Nanobody design against ribosomal protein uL30 of Methanoculleus marisnigri

The chemical problem at this site is a mixed surface. Helix ends and loops of the target place acidic side chains and an arginine close to proline, tyrosine and aliphatic residues, so a binder has to cover nonpolar patches while accommodating charges of both signs. The target is the large ribosomal subunit protein uL30 from Methanoculleus marisnigri, and the binder is a 123-residue nanobody. All structures and outcomes here come from computational prediction rather than measurement, and real binding may differ.

Target sequence: MYAVVQVRGVVKTNHEIKDTLKMLRLHHVNHCVLVPDTPAYLGMIRKVKDFVAYGEVDKDTLATLLRTRGRLTGDEKLTDEYVRAHTPYADIDEFAAALCDGEMSFRDLVEIKPVLRLHPPRKGYKTIKRTFQQGGALGYYGPQINDLLYKMR

Starting nanobody: QVQLQESGGGLVQAGDSLRLSCAASGRKFKLYIVGWFRQAPGKEREFVAASAREPKIADSVKGRFTISRNNAKNTVYLQMNSLKPEDTAVYYCVAIKYANARDIEDPDDYDYWGQGTQVTVSS

The two are predicted to dock like this:
Amino acid sequence: MYAVVQVRGVVKTNHEIKDTLKMLRLHHVNHCVLVPDTPAYLGMIRKVKDFVAYGEVDKDTLATLLRTRGRLTGDEKLTDEYVRAHTPYADIDEFAAALCDGEMSFRDLVEIKPVLRLHPPRKGYKTIKRTFQQGGALGYYGPQINDLLYKMR
Amino acid sequence: QVQLQESGGGLVQAGDSLRLSCAASGRKFKLYIVGWFRQAPGKEREFVAASAREPKIADSVKGRFTISRNNAKNTVYLQMNSLKPEDTAVYYCVAIKYANARDIEDPDDYDYWGQGTQVTVSS
Repeated sequence: MYAVVQVRGVVKTNHEIKDTLKMLRLHHVNHCVLVPDTPAYLGMIRKVKDFVAYGEVDKDTLATLLRTRGRLTGDEKLTDEYVRAHTPYADIDEFAAALCDGEMSFRDLVEIKPVLRLHPPRKGYKTIKRTFQQGGALGYYGPQINDLLYKMR
Repeated sequence: QVQLQESGGGLVQAGDSLRLSCAASGRKFKLYIVGWFRQAPGKEREFVAASAREPKIADSVKGRFTISRNNAKNTVYLQMNSLKPEDTAVYYCVAIKYANARDIEDPDDYDYWGQGTQVTVSS
């Protein structure tokens, strides 16, 4: 399970980049989506690699984001009560684990918003002109994506 | 979409046990509530059991019937012990997505129904 965060805006970019971000449901900086680690989704991420940060999200970080940023239609907060009522899981912690394991996705729920609107990271992003390996904000973080996501909670 | 097929019905004597099976086809079986209703001749459909997050058993069969599920096999089981002639009915496997469930004891809440299996308990 990858978390994908939009780090850069798309003003004056080519239509392929805009279309790929749209297909990923990424329309704004600091928005985050969850994607399975399939070749098709990895291909989409690679097309937009200069606009996103991504990596393997863990269940604990995801549970934190769901509690702080999870939203239902009508902009109501995601709650443990909603999870108990509409899923086989007892709380947000179990739901986050199920999302990470691929047992469930946001598409299995009608009322949940599939995009997490994250807070800008504490102390800002590193440079948006370089990759994470080069000391910047872009591209593949591996498990260190969880450190960025936590700063965005 | 899920399709449901019951098996295990038959003729038994009072006091016997039966195990009904419901095999489901379709994706993401774990995300469905799967349960059982029964209908005796001339009567309305009666809730028997549901394999929700917490199993729910109808009061009329509590202590005699149990429900279990095996998500790896896409199967739900109704274990019926100490059968009585009053348990004679057609037993239907039913399913609904957790996301759509509102009242799991209401037969109209369920979107998917099996063909039913006859259970007959002689005295």

Residues are numbered sequentially along each chain, not by an antibody scheme. In the starting model, the binder's CDR1 forms salt bridges from Lys28 to target Asp108 and from Lys30 to target Glu103. Lys30 also rests on target Tyr89, and binder Leu31 lies against target Pro88, Met104 and Asp108. In CDR2, Arg53 touches target Arg84, Pro88 and Ala90, which brings the two arginines' charges close together. In CDR3, Tyr98 covers target Thr87 and Pro88, and Ala99 makes a backbone-to-backbone hydrogen bond with target His86. Every mutation below is in the binder and is made on the best design so far.

Mutant 1. The Lys30Arg, Tyr98Leu variant is predicted to bind the target far worse than the starting design. It has no reliable modelled position on the target, so new contacts cannot be assigned. Arginine keeps the positive charge that paired with target Glu103, while leucine removes the aromatic ring that lay on target Thr87 and Pro88. Losing the ring looks the more drastic change, but this mutant cannot separate the two.

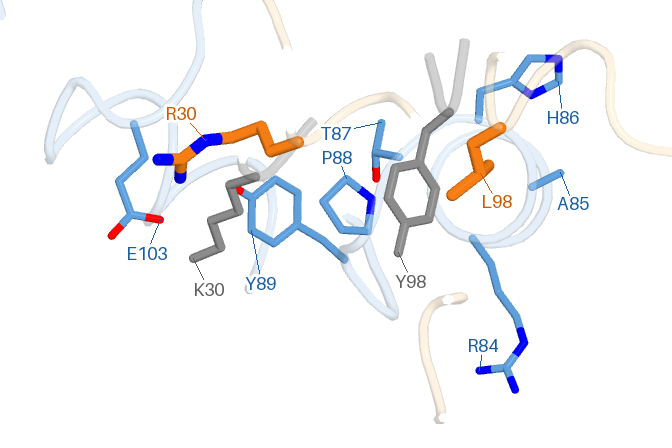
Lys30Arg and Tyr98Leu near target Thr87, Pro88, Tyr89 and Glu103, with old side chains in gray, new ones in orange and target residues in blue. Dashes in these pictures mark polar contacts in a single prediction; the description keeps to bonds found in a majority of the models.

Mutant 2. The Lys28Val, Tyr98Gln form of the binder is expected to grip the target much less tightly, and it too finds no convincing pose. Valine cannot form the salt bridge to target Asp108, and glutamine offers a flexible polar amide where a ring covered target Thr87 and Pro88. Either loss could be responsible, and the starting design stays in place.

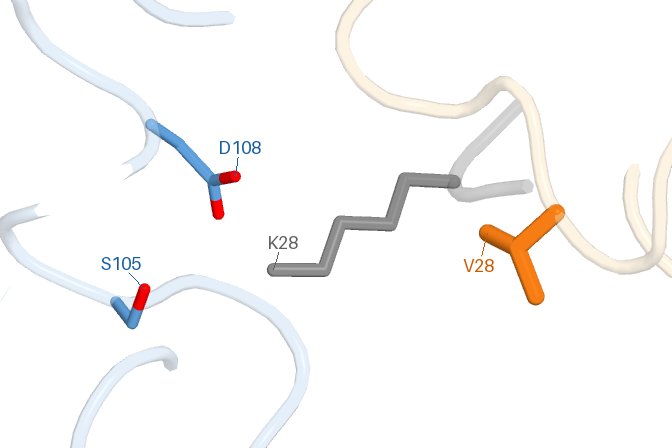
Lys28Val laid onto the earlier design's pose, beside target Ser105 and Asp108.

Mutant 3. Following Asn100Tyr, predicted binding to the target is enhanced. The asparagine in CDR3 has no lasting contact with the target, whereas the tyrosine reaches target Val110 and lies against it. A broad aromatic face suits a nonpolar valine, and the gain probably comes from burying this additional surface. Asn100Tyr is carried forward.

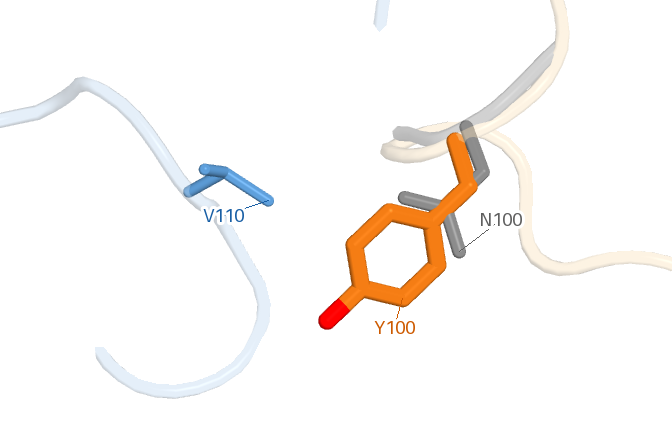
Asn100Tyr beside target Val110.

Mutant 4. The Ala99Gly variant's computed binding falls far short of the best design so far. In that design, Ala99 holds its backbone hydrogen bond to target His86 and also nestles against target Leu109. With glycine, no dependable pose remains. Glycine can still make backbone hydrogen bonds, so the likely costs are the missing methyl group and a loop that is freer to move out of position.

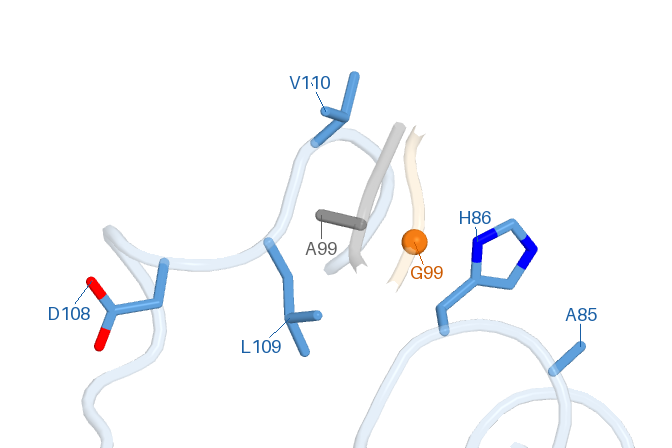
Ala99Gly laid onto the earlier design's pose, near target His86 and Leu109.

Mutant 5. With Tyr100Trp, predicted target binding is diminished. Tryptophan still lies on target Val110, and binder Tyr98 even gains contact with target His86, so the contacts do not explain the decline. The larger ring system may simply fit less well. Tyr100 is retained.

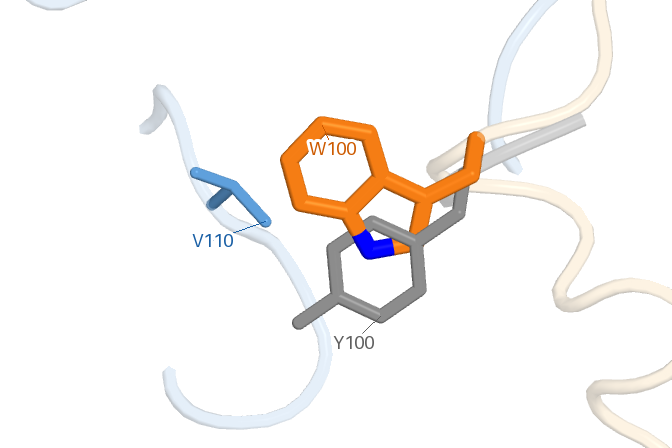
Tyr100Trp beside target Val110.

Mutant 6. The Ala99Pro variant is predicted to bind far worse, and the model no longer places it on the target with confidence. Proline has no backbone NH to donate and restricts the shape of the loop. Either property could disturb the pairing with target His86 and the fit against target Leu109. Since glycine also fares badly, the position seems to need alanine's particular geometry, which neither a looser nor a stiffer residue supplies.

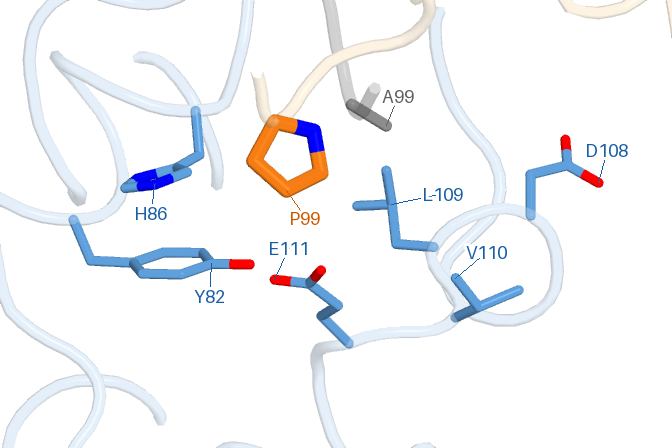
Ala99Pro near target His86, Leu109 and Val110.

Mutant 7. The Tyr98Ser form is predicted to hold the target much less tightly and has no well-defined bound pose. Serine keeps a hydroxyl group but is too short to cover target Thr87 and Pro88 as tyrosine does. Aromatic rings stack well on proline, so the missing ring is the likely cause. Changing position 98 alone is thus enough for a large loss, and it may also account for mutants 1 and 2.

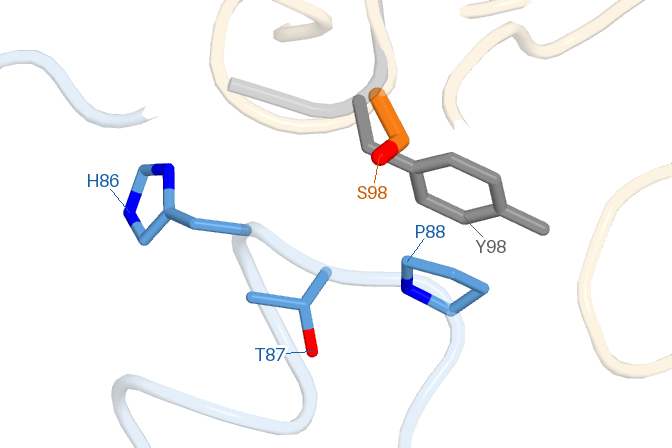
Tyr98Ser laid onto the earlier design's pose, near target His86, Thr87 and Pro88.

Mutant 8. After Tyr98Arg, expected binding is greatly reduced, again without a trustworthy pose. Arginine has the reach that serine lacks and ends in a flat group, but it is flexible and charged. Length alone apparently cannot replace an aromatic face on target Thr87 and Pro88.

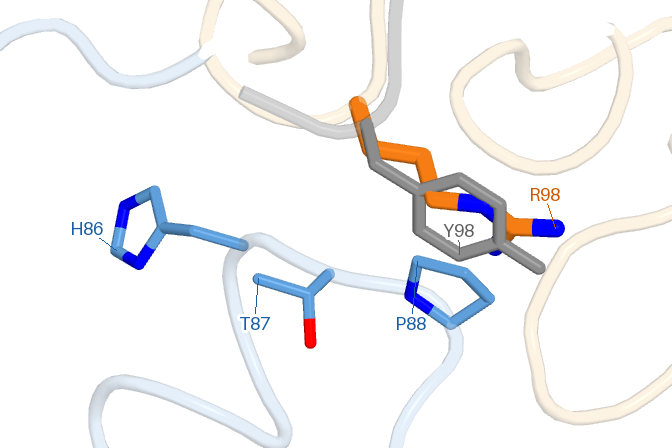
Tyr98Arg near target His86, Thr87 and Pro88.

Mutant 9. The Arg53Lys, Tyr100Leu variant underperforms the best design so far in predicted binding. At position 53 the exchange looks attractive: arginine lies on target Arg84 and Pro88 with like charges close together, whereas lysine keeps the Pro88 contact and hydrogen bonds to the backbone of target Arg84, Thr87 and Tyr89. Leu100, however, only grazes target Val110. That weakened contact may outweigh the new hydrogen bonds, although neither mutation is tested alone. Neither is kept.

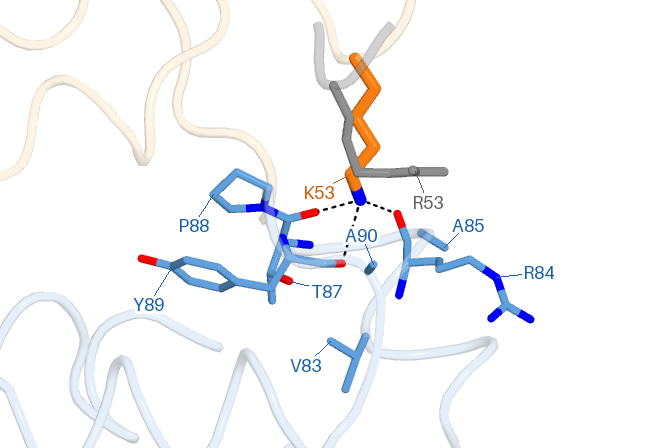
Arg53Lys near target Arg84, Thr87, Pro88 and Tyr89.

Mutant 10. For Tyr98Glu, computed target binding is sharply diminished, and no pose is convincing. A carboxylate is costly to remove from water and is a poor partner for the nonpolar surface of target Thr87 and Pro88. Small, positive and negative replacements have now all given large losses, which points to the absent ring as the common cause.

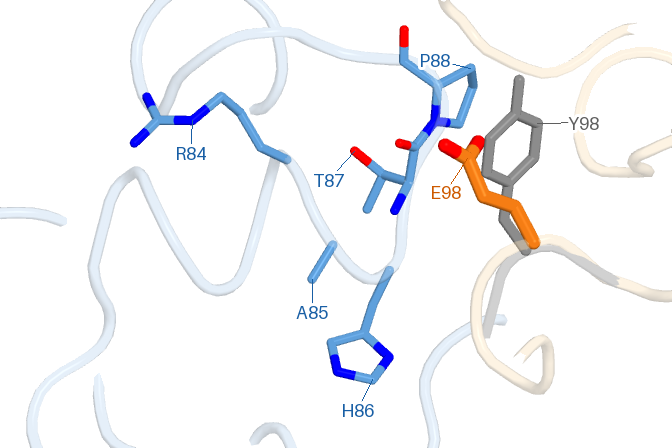
Tyr98Glu laid onto the earlier design's pose, near target His86, Thr87 and Pro88.

Mutant 11. The Ala99Thr variant is expected to bind far worse, and its placement on the target becomes uncertain. Threonine keeps the backbone NH but adds a branched, partly polar side chain where alanine's methyl group meets target Leu109. It may crowd that spot and pull the backbone away from target His86. Together with glycine and proline, it suggests very little tolerance at position 99.

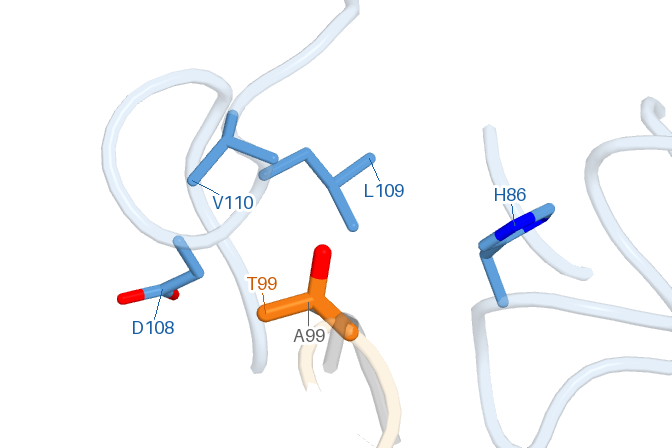
Ala99Thr near target His86, Asp108, Leu109 and Val110.

Mutant 12. The Arg53Tyr form is modelled as gripping the target less tightly. Tyrosine removes the positive charge beside target Arg84 and lies against target Arg84, Tyr89 and Ala90, while binder Tyr98 picks up target His86. The contact from position 53 to target Pro88 is lost, which may be the cost. Relieving an apparent charge repulsion is not enough here, and Arg53 stays.

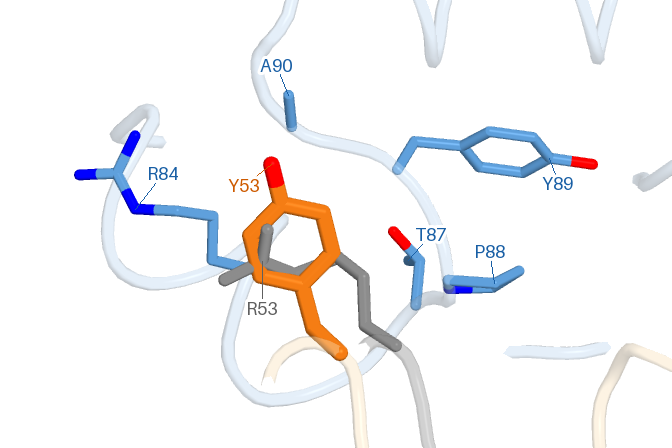
Arg53Tyr near target Arg84, Pro88, Tyr89 and Ala90.

Mutant 13. Following Lys30His and Asp111Ala, predicted binding is improved. In CDR1, the lysine's salt bridge with target Glu103 gives way to a hydrogen bond from histidine to that residue's backbone. Binder position 111, in CDR3, has no persistent target contact before or after, and binder Tyr98 extends onto target His86. The shorter histidine may anchor CDR1 more precisely, or removing an acidic residue may help indirectly. The credit cannot be divided, and both mutations are carried forward.

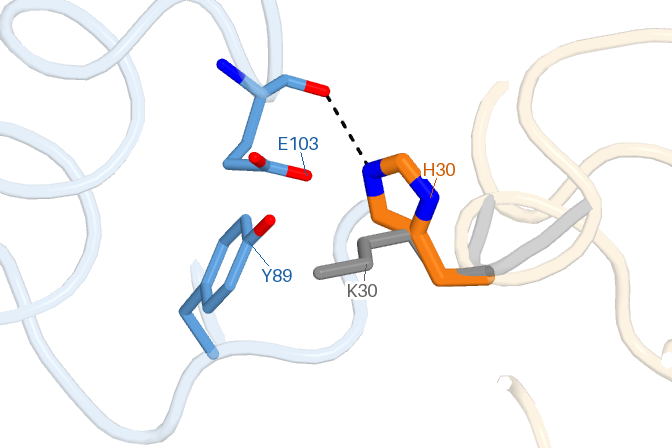
Lys30His near target Tyr89 and Glu103.

Mutant 14. The Asp109Thr variant's predicted binding outperforms the best design so far. Neither aspartate nor threonine at this CDR3 position touches the target consistently, so direct contacts offer no explanation. The mutation could alter the loop's preferred shape, or reduce long-range repulsion from the site's acidic residues, but both ideas are conjecture. Asp109Thr is carried forward.

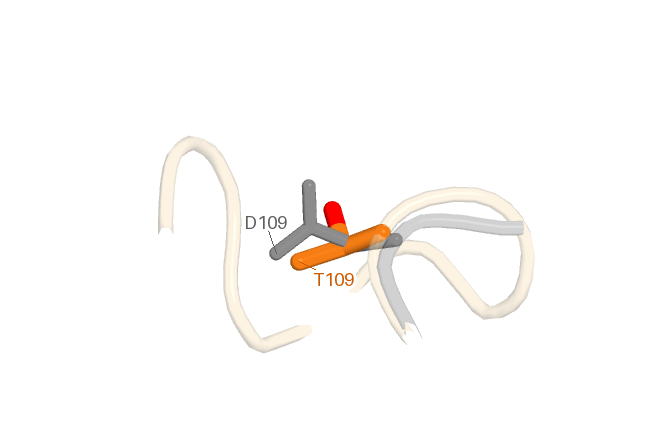
Asp109Thr, with no target residue close enough to be drawn.

Mutant 15. With Arg53Lys and Ala99Pro, expected target binding is greatly weakened, and no credible pose is found. Before the change, Arg53 spans target Arg84, Pro88, Tyr89 and Ala90, and Ala99 engages target His86 and Leu109. Proline alone produces a similar collapse in mutant 6, while lysine is compatible with a bound pose in mutant 9. Proline is therefore the probable cause, and little is learned about Lys53.

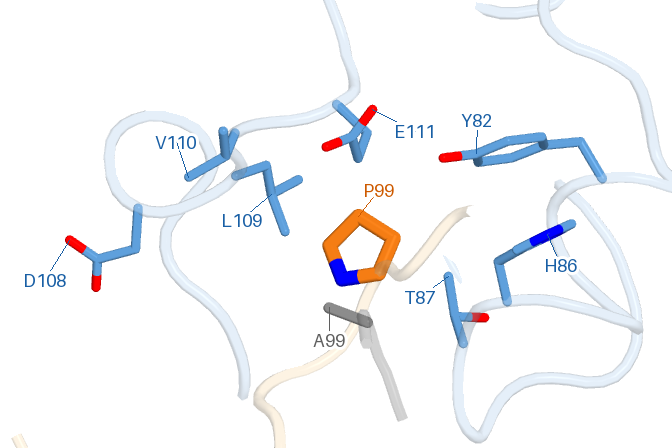
Ala99Pro near target His86, Thr87, Leu109 and Val110.

Mutant 16. The His30Lys, Ile104Leu variant is predicted to bind worse than the best design so far. Lysine restores the salt bridge to target Glu103 and the contact with target Tyr89, but gives up histidine's hydrogen bond to the target backbone. Binder position 104, in CDR3, has no steady contact with the target as either isoleucine or leucine. The result agrees with mutant 13 in suggesting a preference for histidine, though an indirect effect of Leu104 cannot be excluded. Neither mutation is kept.

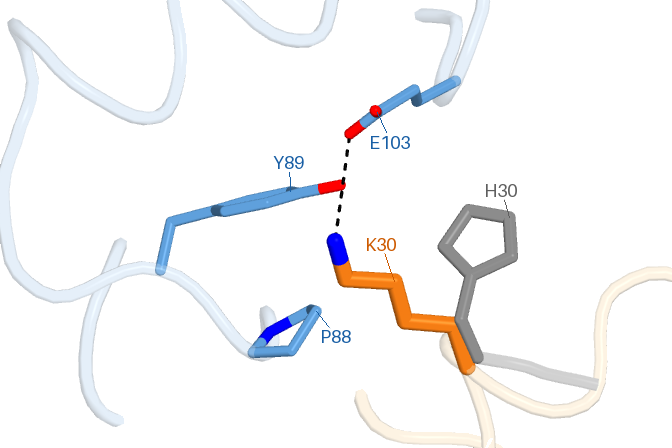
His30Lys near target Pro88, Tyr89 and Glu103.

The best design overall is mutant 14, which carries Lys30His, Asn100Tyr, Asp109Thr and Asp111Ala. It is predicted to bind far better than the starting design, although confidence in its modelled interface is only moderate.

Final nanobody: QVQLQESGGGLVQAGDSLRLSCAASGRKFHLYIVGWFRQAPGKEREFVAASAREPKIADSVKGRFTISRNNAKNTVYLQMNSLKPEDTAVYYCVAIKYAYARDIEDPDTYAYWGQGTQVTVSS

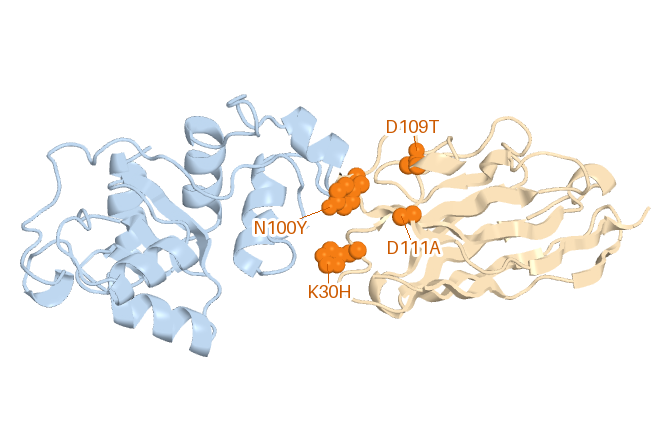
The whole final complex, with the target in pale blue, the binder in pale orange and the side chains that differ from the start as orange spheres.

The predictions favor an interface centred on binder positions 98 to 100. Position 98 wants tyrosine over target His86, Thr87 and Pro88, probably for its ring, though no other aromatic residue is tried. Position 99 wants alanine, with its backbone paired to target His86 and its methyl group against target Leu109. At position 100, tyrosine on target Val110 does better than asparagine or tryptophan.

Around this core, the favored design keeps Arg53 across target Arg84, Pro88, Tyr89 and Ala90, and His30 bonded to the backbone of target Glu103. It also has neutral residues in place of aspartate at binder positions 109 and 111. The evidence at positions 30 and 111 comes only from paired mutations. Lys28 keeps its salt bridge to target Asp108 and Leu31 covers target Pro88, Met104 and Asp108, but the need for either is not tested in isolation.

The predictions argue most strongly against small or charged residues at position 98 and against glycine, proline or threonine at position 99. They also disfavor tyrosine at position 53 and tryptophan at position 100. An added salt bridge or hydrogen bond should not be assumed to help, since mutants that gain them can still be predicted to bind less well.